# Editing a minibinder against a DUF937 domain-containing protein

Target, a DUF937 domain-containing protein from a Chloroflexota bacterium: MFPFDQNNPQMYEQYAQAYQSGDHSGLDHNQLLDHVTQFMQYAPPGMQSGVLQQVFAQMGPQQRATFAQQAPAEYPMNGNDPQQMAQSFQQMGQQRPDLLGQLLGPGGLMSSPMAKMALTSIAGLAAGQMLQRR

Starting binder: SEEEEDDFLRRFSDANNRLVEANARGGGENDPDFVRAKEELKALDKELEEKIKAGKKFSPRFKSEMKIELLLLFLNMILILIRASQ

Folding the sequences together gives this model.
């Protein structure tokens, strides 16, 4: 179950506005962490890859090329194609959704204030996808 | 200052790349290069947090580039976990 579907359109708007403005000071870190984890584990595959496409598209060509060279051989990625990278990454993530809990759990790198910027970006892009579909 | 922002971004990007490179060698937490890269990233996070607490302002370019570096770290960590589970 994805929490963005639980009749909370105000939350979608809050995340989208925080992403667009860059002001995430009013967002609760633990709630962000929970929502991003649920998005990455349970959101529809097309929505997951749509958000990932926007993330990869924001990167520079060298950043994408370096990331693509690290991809496992089973999930090849083309650093010149953010949509293909997103689809491969989403398929790779479907194999181990439990690993997102490990990454985002207490004491990890993503539990820090610095990580809030990345979590806000993912949540805001996901919320934007949800608002456009509705 | 621009010099301080550029130095921070360079150190963050270098640590991010070292983490990925060390993981490619397969030792994980048993690899001292992997552990060192993780510790550098934690130290950079603490440094940034202290500057934010002191009220330091950051340029729009720094905010934009840090956002991208943090998204890369997020994706790199997922790759690291997936490869470790293989």
């Amino acid at each position: 179950m994805f929490p963005f579907d639980q009749n909370n359109p105000q939350m979608y708007e809050q995340y989208a506005q925080a992403y667009q403005s860059g002001d995430h000071s009013g967002l609760d870190h633990n709630q962000l962490l929970d929502h991003v984890t649920q998005f990455m584990q349970y959101a529809p595959p097309g929505m997951q890859s749509g958000v990932l496409q926007q993330v990869f598209a924001q990167m520079g060509p060298q950043q994408r090329a370096t990331f693509a060279q690290q991809a496992p051989a089973e999930y090849p990625m083309n650093g010149n194609d953010p949509q293909q990278m997103a689809q491969s990454f989403q398929q790779m993530g479907q194999q181990r959704p439990d690993l997102l809990g490990q990454l985002l759990g207490p004491g990890g790198l993503m539990s820090s204030p610095m990580a809030k910027m990345a979590l806000t970006s993912i949540a805001g892009l996901a919320a934007g996808q949800m608002l456009q579909r509705r | 200052s621009e010099e301080e922002e550029d130095d921070f971004l360079r150190r963050f990007s270098d640590a991010n790349n070292r983490l990925v490179e060390a993981n490619a060698r397969g030792g994980g937490e048993n690899d001292p290069d992997f552990v060192r890269a993780k510790e550098e990233l934690k130290a950079l996070d603490k440094e940034l947090e202290e500057k934010i607490k002191a009220g330091k302002k950051f340029s729009p370019r720094f905010k934009s580039e840090m956002k991208i570096e943090l998204l890369l770290l997020f994706l790199n960590m997922i790759l690291i976990l997936i490869r470790a589970s293989q």

All structures and binding effects here are computed estimates, and only experiments could confirm them.

## M77→G

Computed against the reference (the best design so far, initially the starting binder), M77→G was strongly negative for binding. M77, in the binder's third helix, had rested against target L103 and L109, and the mutant could not be placed reliably on the target. Glycine removes that greasy side chain and tends to loosen helices, either of which might have mattered.

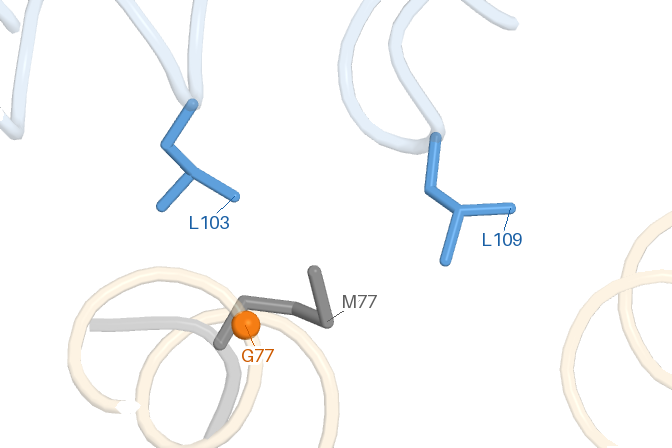
M77→G overlaid on the reference pose near target L103 and L109, with the old side chain gray, the new residue orange and target residues blue. Dashes in these pictures mark polar contacts in a single prediction; the discussion ignores those that don't recur across predictions.

## L71→P

With L71→P introduced, predicted affinity fell. This third-helix leucine had touched target V55, S121 and I122; proline kept V55 and S121 but lost I122, and nearby contacts rearranged. Its short ring and missing backbone amide hydrogen probably suited this helical, largely nonpolar site poorly.

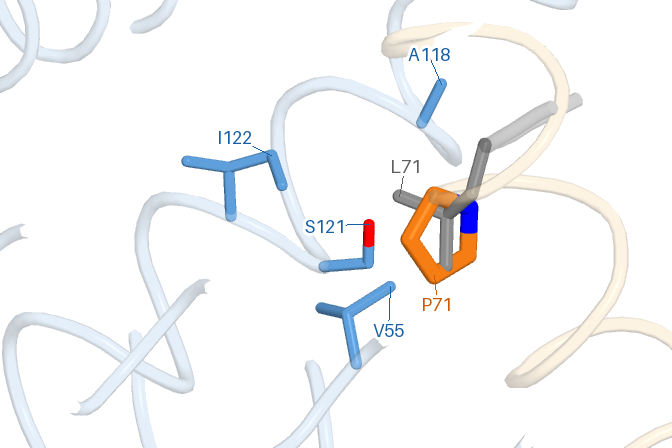
L71→P with target V55, A118, S121 and I122.

## V20→A

Once V20→A was made, the binder was predicted to grip the target more tightly, and this mutant became the reference. Alanine, in the first helix, still touched target Q70, while binder N17 and N23 gained hydrogen bonds to target T66 and Q70. The smaller side chain may have let the helix settle closer, outweighing a lost contact between binder F74 and target M110.

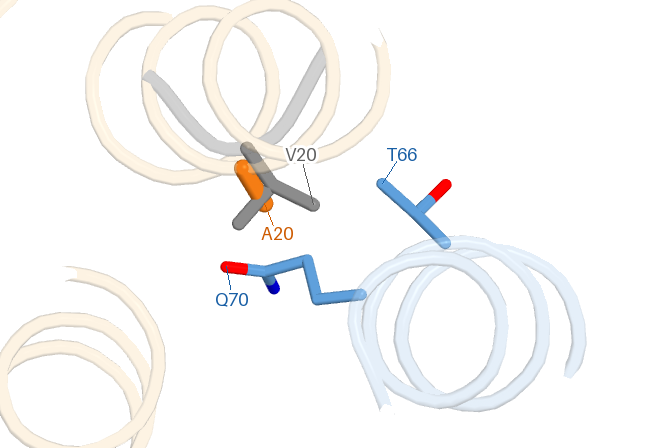
V20→A near target T66 and Q70, with the old binder overlaid on the new pose.

## F12→L and M77→G

As I read the prediction, F12→L with M77→G was a gain for binding, and both edits were carried forward. Position 12, in the first helix, now only grazed target M114, and G77 only brushed target L103 and L109. Meanwhile binder F8, L48 and M66 gained contacts with target M114, P113 and M117, respectively, though binder N17 lost its hydrogen bond.

Neither edit can take the credit alone. Because the same glycine had fared badly before, its effect seemed to depend on the surrounding sequence, which now included both L12 and A20.

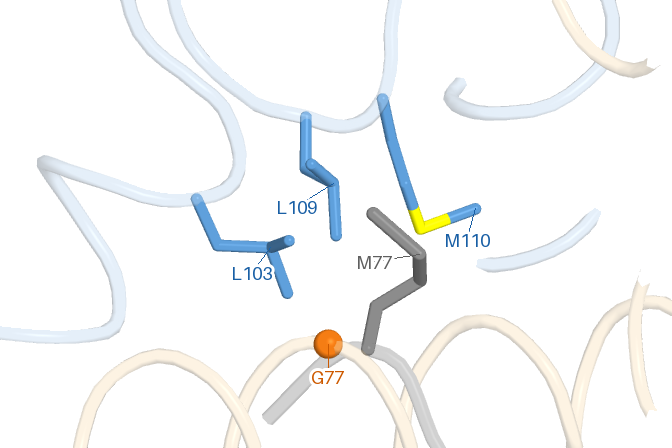
M77→G with target L103, L109 and M110.

## L71→R

All told, the L71→R mutant was predicted to bind much more weakly. Leucine's contacts with target V55, S121 and I122 gave way to an uncertain binding arrangement. A long, charged side chain was probably hard to accommodate where a compact hydrocarbon had fitted.

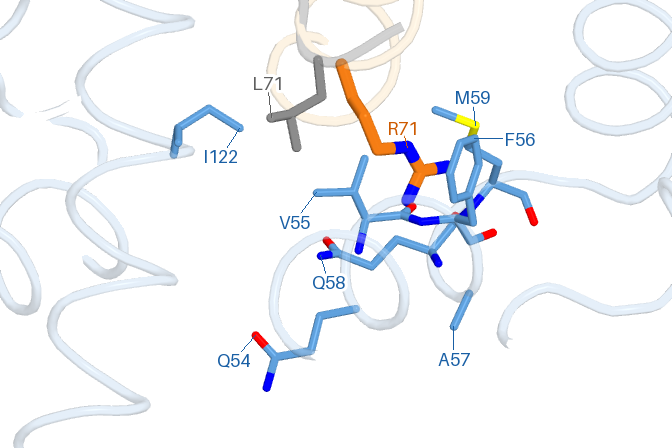
L71→R overlaid on the reference pose near target V55, F56, Q58, M59 and I122.

## N76→F

Modelled engagement of the target by the N76→F mutant waned. The third-helix asparagine had hydrogen-bonded to target Q70, whereas phenylalanine lay against target F67 and Q70 without that bond. Binder A20, N23 and A24 also lost packing with target Q69 or Q70, suggesting that the ring crowded the first helix away.

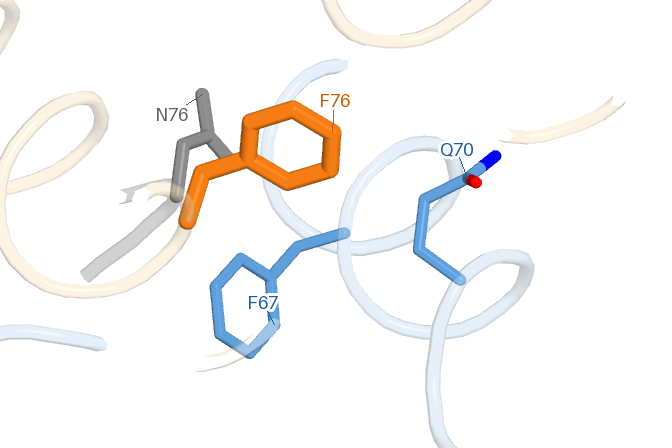
N76→F with target F67 and Q70.

## F74→L and S85→F

Computed against the reference, F74→L with S85→F was flat for binding, and neither third-helix edit was kept. L74 retained target L100, L103, M110 and A118, exchanging I122 for L104. F85 traded serine's hydrogen bond to target R96 for packing with R96 and L99. Both substitutions may have been tolerable, or their effects may have cancelled.

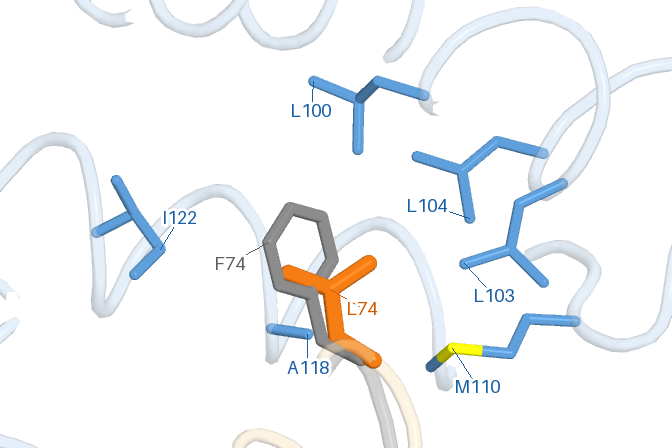
F74→L with target L100, L103, L104, M110, A118 and I122.

## L71→K and L75→M

With L71→K and L75→M introduced, predicted affinity fell sharply. Lysine hydrogen-bonded to target Y19 and Q58 but lost I122. Methionine, a helical turn along, kept leucine's contacts with target F56, F67 and F89 and added L52. The edits were not separated, but the earlier results at position 71 made lysine the likelier culprit: new hydrogen bonds need not repay the cost of burying a charge.

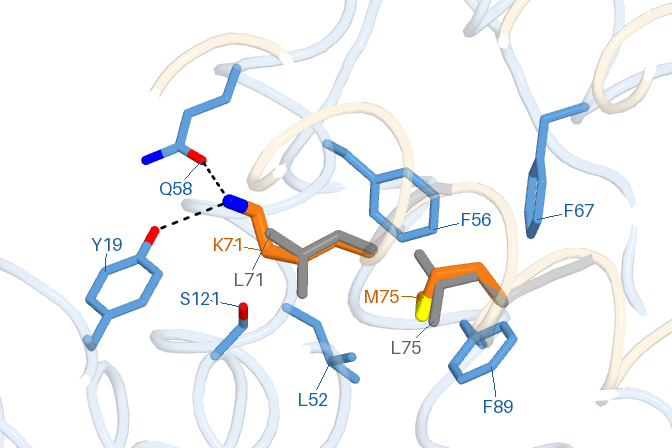
L71→K and L75→M with target Y19, L52, F56, Q58, F67, F89 and S121.

## L48→A and K67→L

Once L48→A and K67→L were made, the binder was expected to grip the target far more loosely. Shortening L48, in the second helix, removed its contact with target P113. K67, in the third, had leaned on target Y19 and hydrogen-bonded to its backbone; leucine's side chain could form no such bond and only skimmed target M117 and S121. Either loss could have contributed.

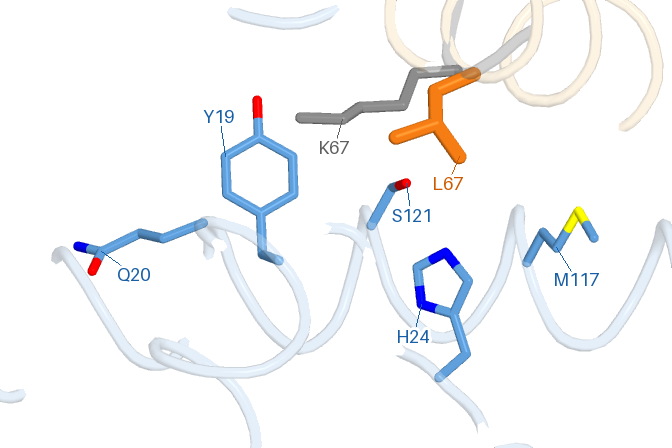
K67→L with target Y19, Q20, H24, M117 and S121.

## I52→M and L73→F

To my eye, the computed result made I52→M with L73→F a non-event for binding, and the reference stood. Like isoleucine, the second-helix methionine met the target only lightly, at P113 and now H24. F73, in the third helix, spread from target M110 to L109 and M114, but binder F8 lost M114, perhaps offsetting the added packing.

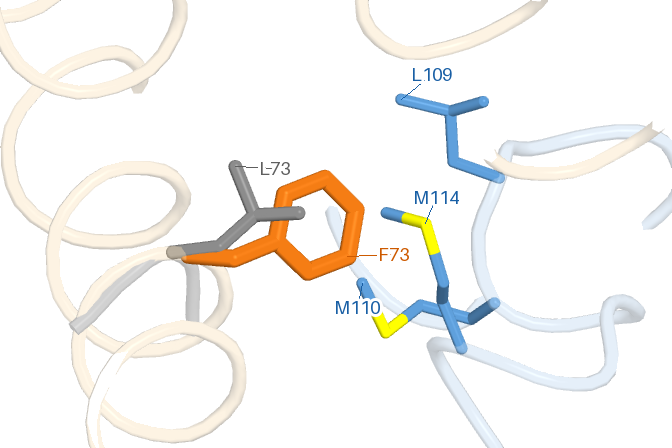
L73→F with target L109, M110 and M114.

## N17→H and L79→F

All told, the mutant carrying N17→H and L79→F was predicted to bind far more weakly, and its pose shifted. L79, in the third helix, had nestled among target F67, Q70, F89 and M92; phenylalanine met target Y12 instead. Position 17 went from grazing target T66 to hydrogen-bonding with the backbone of target Y19, Q20 and G22. The ring at 79 may have been too bulky for the original site, though histidine could also have driven the move.

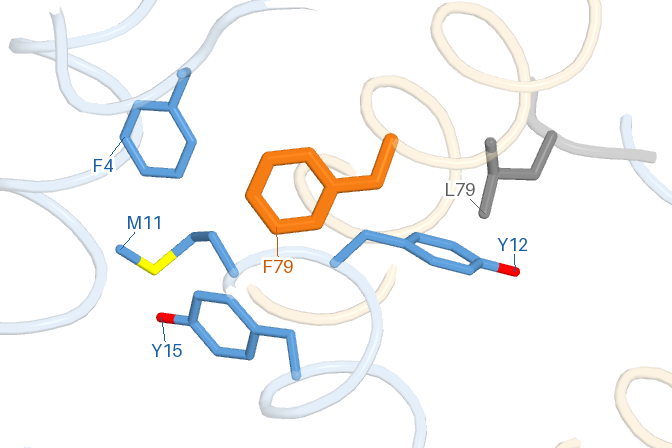
L79→F near target F4, M11, Y12 and Y15, with the old binder overlaid on the new pose.

## L12→F and F58→M

Predicted engagement by the mutant with L12→F and F58→M waned steeply, leaving no trustworthy pose. L12 had only grazed target M114, and F58, in a binder loop, had no consistent target contact, so the contacts did not explain the result. Restoring F12 did, however, recreate its pairing with G77, which had fared poorly in the first mutant.

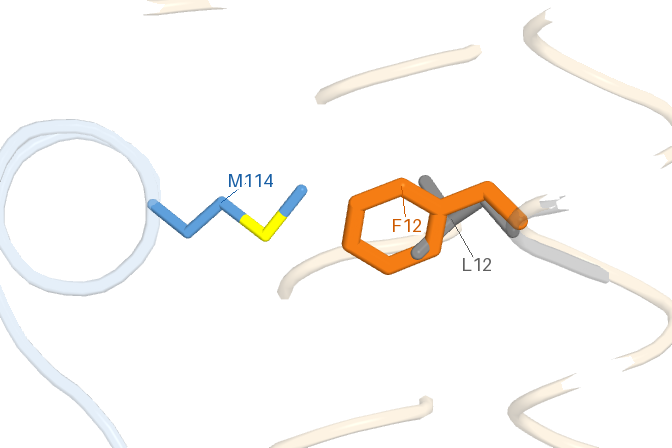
L12→F overlaid on the reference pose near target M114.

## I52→F and L70→A

Computed against the reference, I52→F with L70→A was positive for binding, and this mutant became the new reference. Where isoleucine had just reached target P113, phenylalanine lay against H24, P113 and M117. A70, in the third helix, kept target M114 and M117 and added A118. Binder L12 and L48 also packed against target M114 and M117, respectively. Growing one side chain while trimming another plausibly improved the fit around this target helix, although neither edit was tested alone.

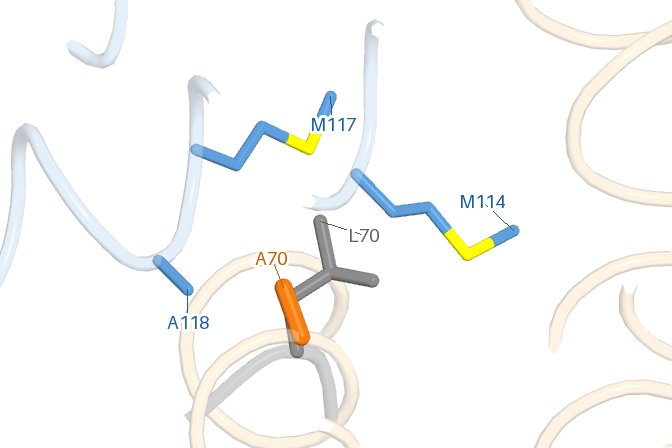
L70→A with target M114, M117 and A118.

## E69→D and R83→M

With E69→D and R83→M introduced, predicted affinity dropped steeply, and no dependable complex emerged. In the binder's third helix, E69 had hydrogen-bonded to target Q63, and R83 to the backbone of target Q70. Aspartate has a shorter reach and methionine lacks arginine's hydrogen-bond donors, so either edit could have removed a polar anchor.

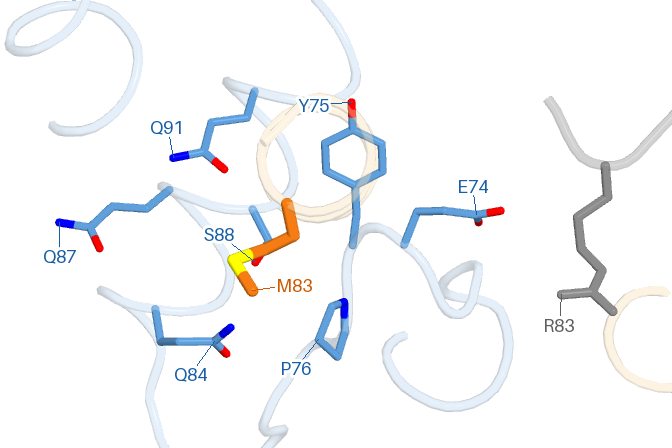
R83→M overlaid on the reference pose near target E74, Y75, P76, Q84, Q87, S88 and Q91.

## A20→V and L79→I

Once A20→V and L79→I were made, the binder was predicted to hold the target much more loosely, in no well-defined position. Valine reversed the earlier favorable trimming beside target Q70. Isoleucine, which branches closer to the backbone, may also have fitted poorly where leucine had met target F67, Q70, F89 and M92.

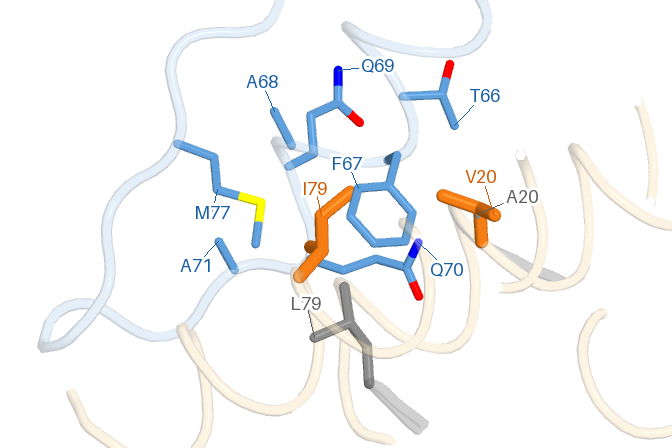
A20→V and L79→I overlaid on the reference pose near target T66, F67, Q69 and Q70.

## D45→I and S85→E

I read D45→I with S85→E as a large predicted loss for binding, with the pose left unresolved. D45, in the second helix, had hydrogen-bonded to target S111 and the backbone of M114, which isoleucine's side chain cannot do. Glutamate might have replaced serine's bond to target R96 with a salt bridge, but the model offered no evidence of one.

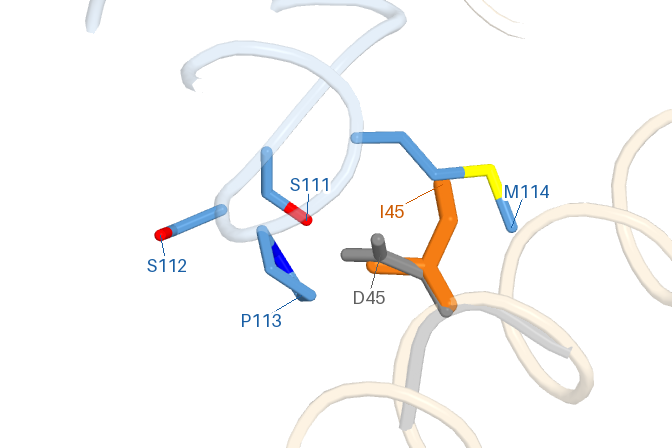
D45→I overlaid on the reference pose near target S111, S112, P113 and M114.

## L48→R

All told, the L48→R mutant was expected to bind much more weakly. Leucine had covered target P113 and M117, whereas the arginine mutant found no convincing fit. Together with the earlier mutant containing A48, this suggested that the patch favored a medium-sized nonpolar side chain.

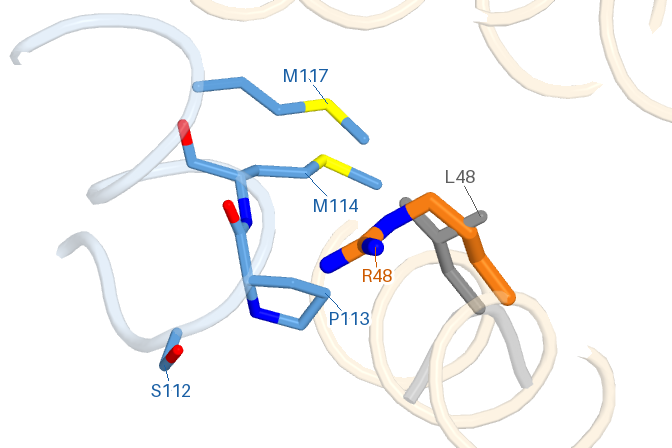
L48→R overlaid on the reference pose near target S112, P113, M114 and M117.

## E69→D and S85→R

Modelled engagement by the mutant with E69→D and S85→R waned markedly, and its placement was uncertain. Aspartate again put the bond to target Q63 at risk, while arginine replaced a hydrogen-bond partner of target R96 with a like charge. Both mutants containing D69 fared badly, but each carried another suspect edit.

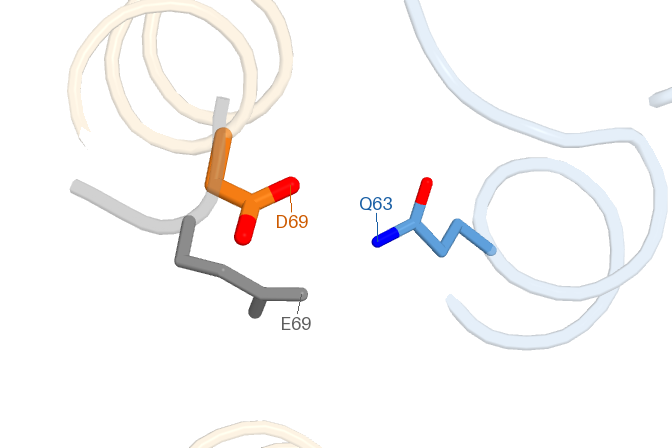
E69→D overlaid on the reference pose near target Q63.

## K38→F

Computed against the reference, K38→F was strongly negative for binding. The second-helix lysine had touched target L109, and the mutant yielded no credible pose. Although phenylalanine might seem a natural partner for leucine, its rigid ring may have fitted this target loop less well than a flexible chain; the contacts alone did not settle it.

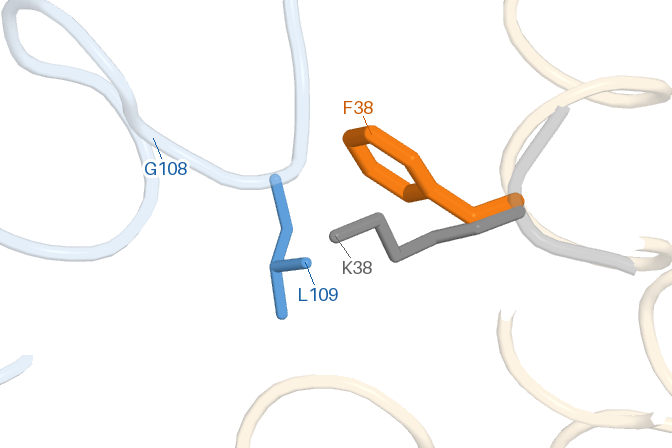
K38→F overlaid on the reference pose near target G108 and L109.

## The final design

The best design carried F12→L, V20→A, I52→F, L70→A and M77→G. It was predicted to bind far better than the starting binder, with a confidently modelled interface.

Final binder: SEEEEDDFLRRLSDANNRLAEANARGGGENDPDFVRAKEELKALDKELEEKFKAGKKFSPRFKSEMKIEALLLFLNGILILIRASQ

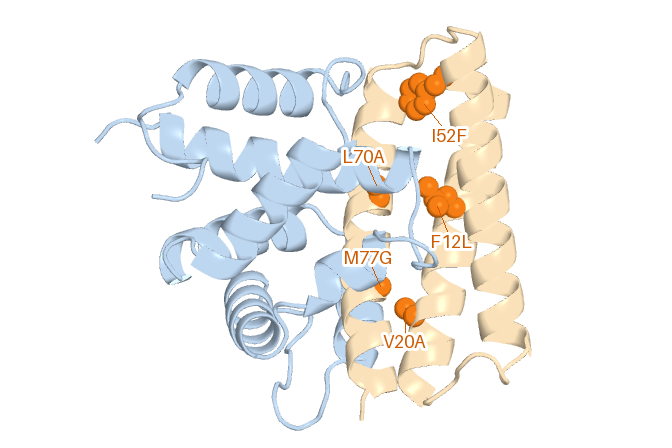
The final complex, with the target pale blue, the binder pale orange and side chains that differ from the start as orange spheres.

## What this target wants from a binder

The predictions favored a nonpolar face on the binder's third helix: L71 against target V55 and I122, F74 (or possibly leucine) against L100, L103 and M110, and L75 and L79 against F67 and F89. Binder I78, L81 and I82, never edited, extended this face to target L99.

Around target P113, M114 and M117, the favored binder combination was leucine at 12 and 48, an aromatic ring at 52 and a small residue at 70. Alanine at 20 suited the approach to target Q70, while glycine at 77 fared well only alongside L12 and A20.

The favored designs also kept hydrogen bonds from binder D45, K67, E69, N76, R83 and S85 to target S111, Y19, Q63, Q70 and R96, although only N76 was edited alone. The predictions argued against proline at 71, positive charge at 48 or 71, and phenylalanine at 38 or 76, and urged caution over reshaping L79.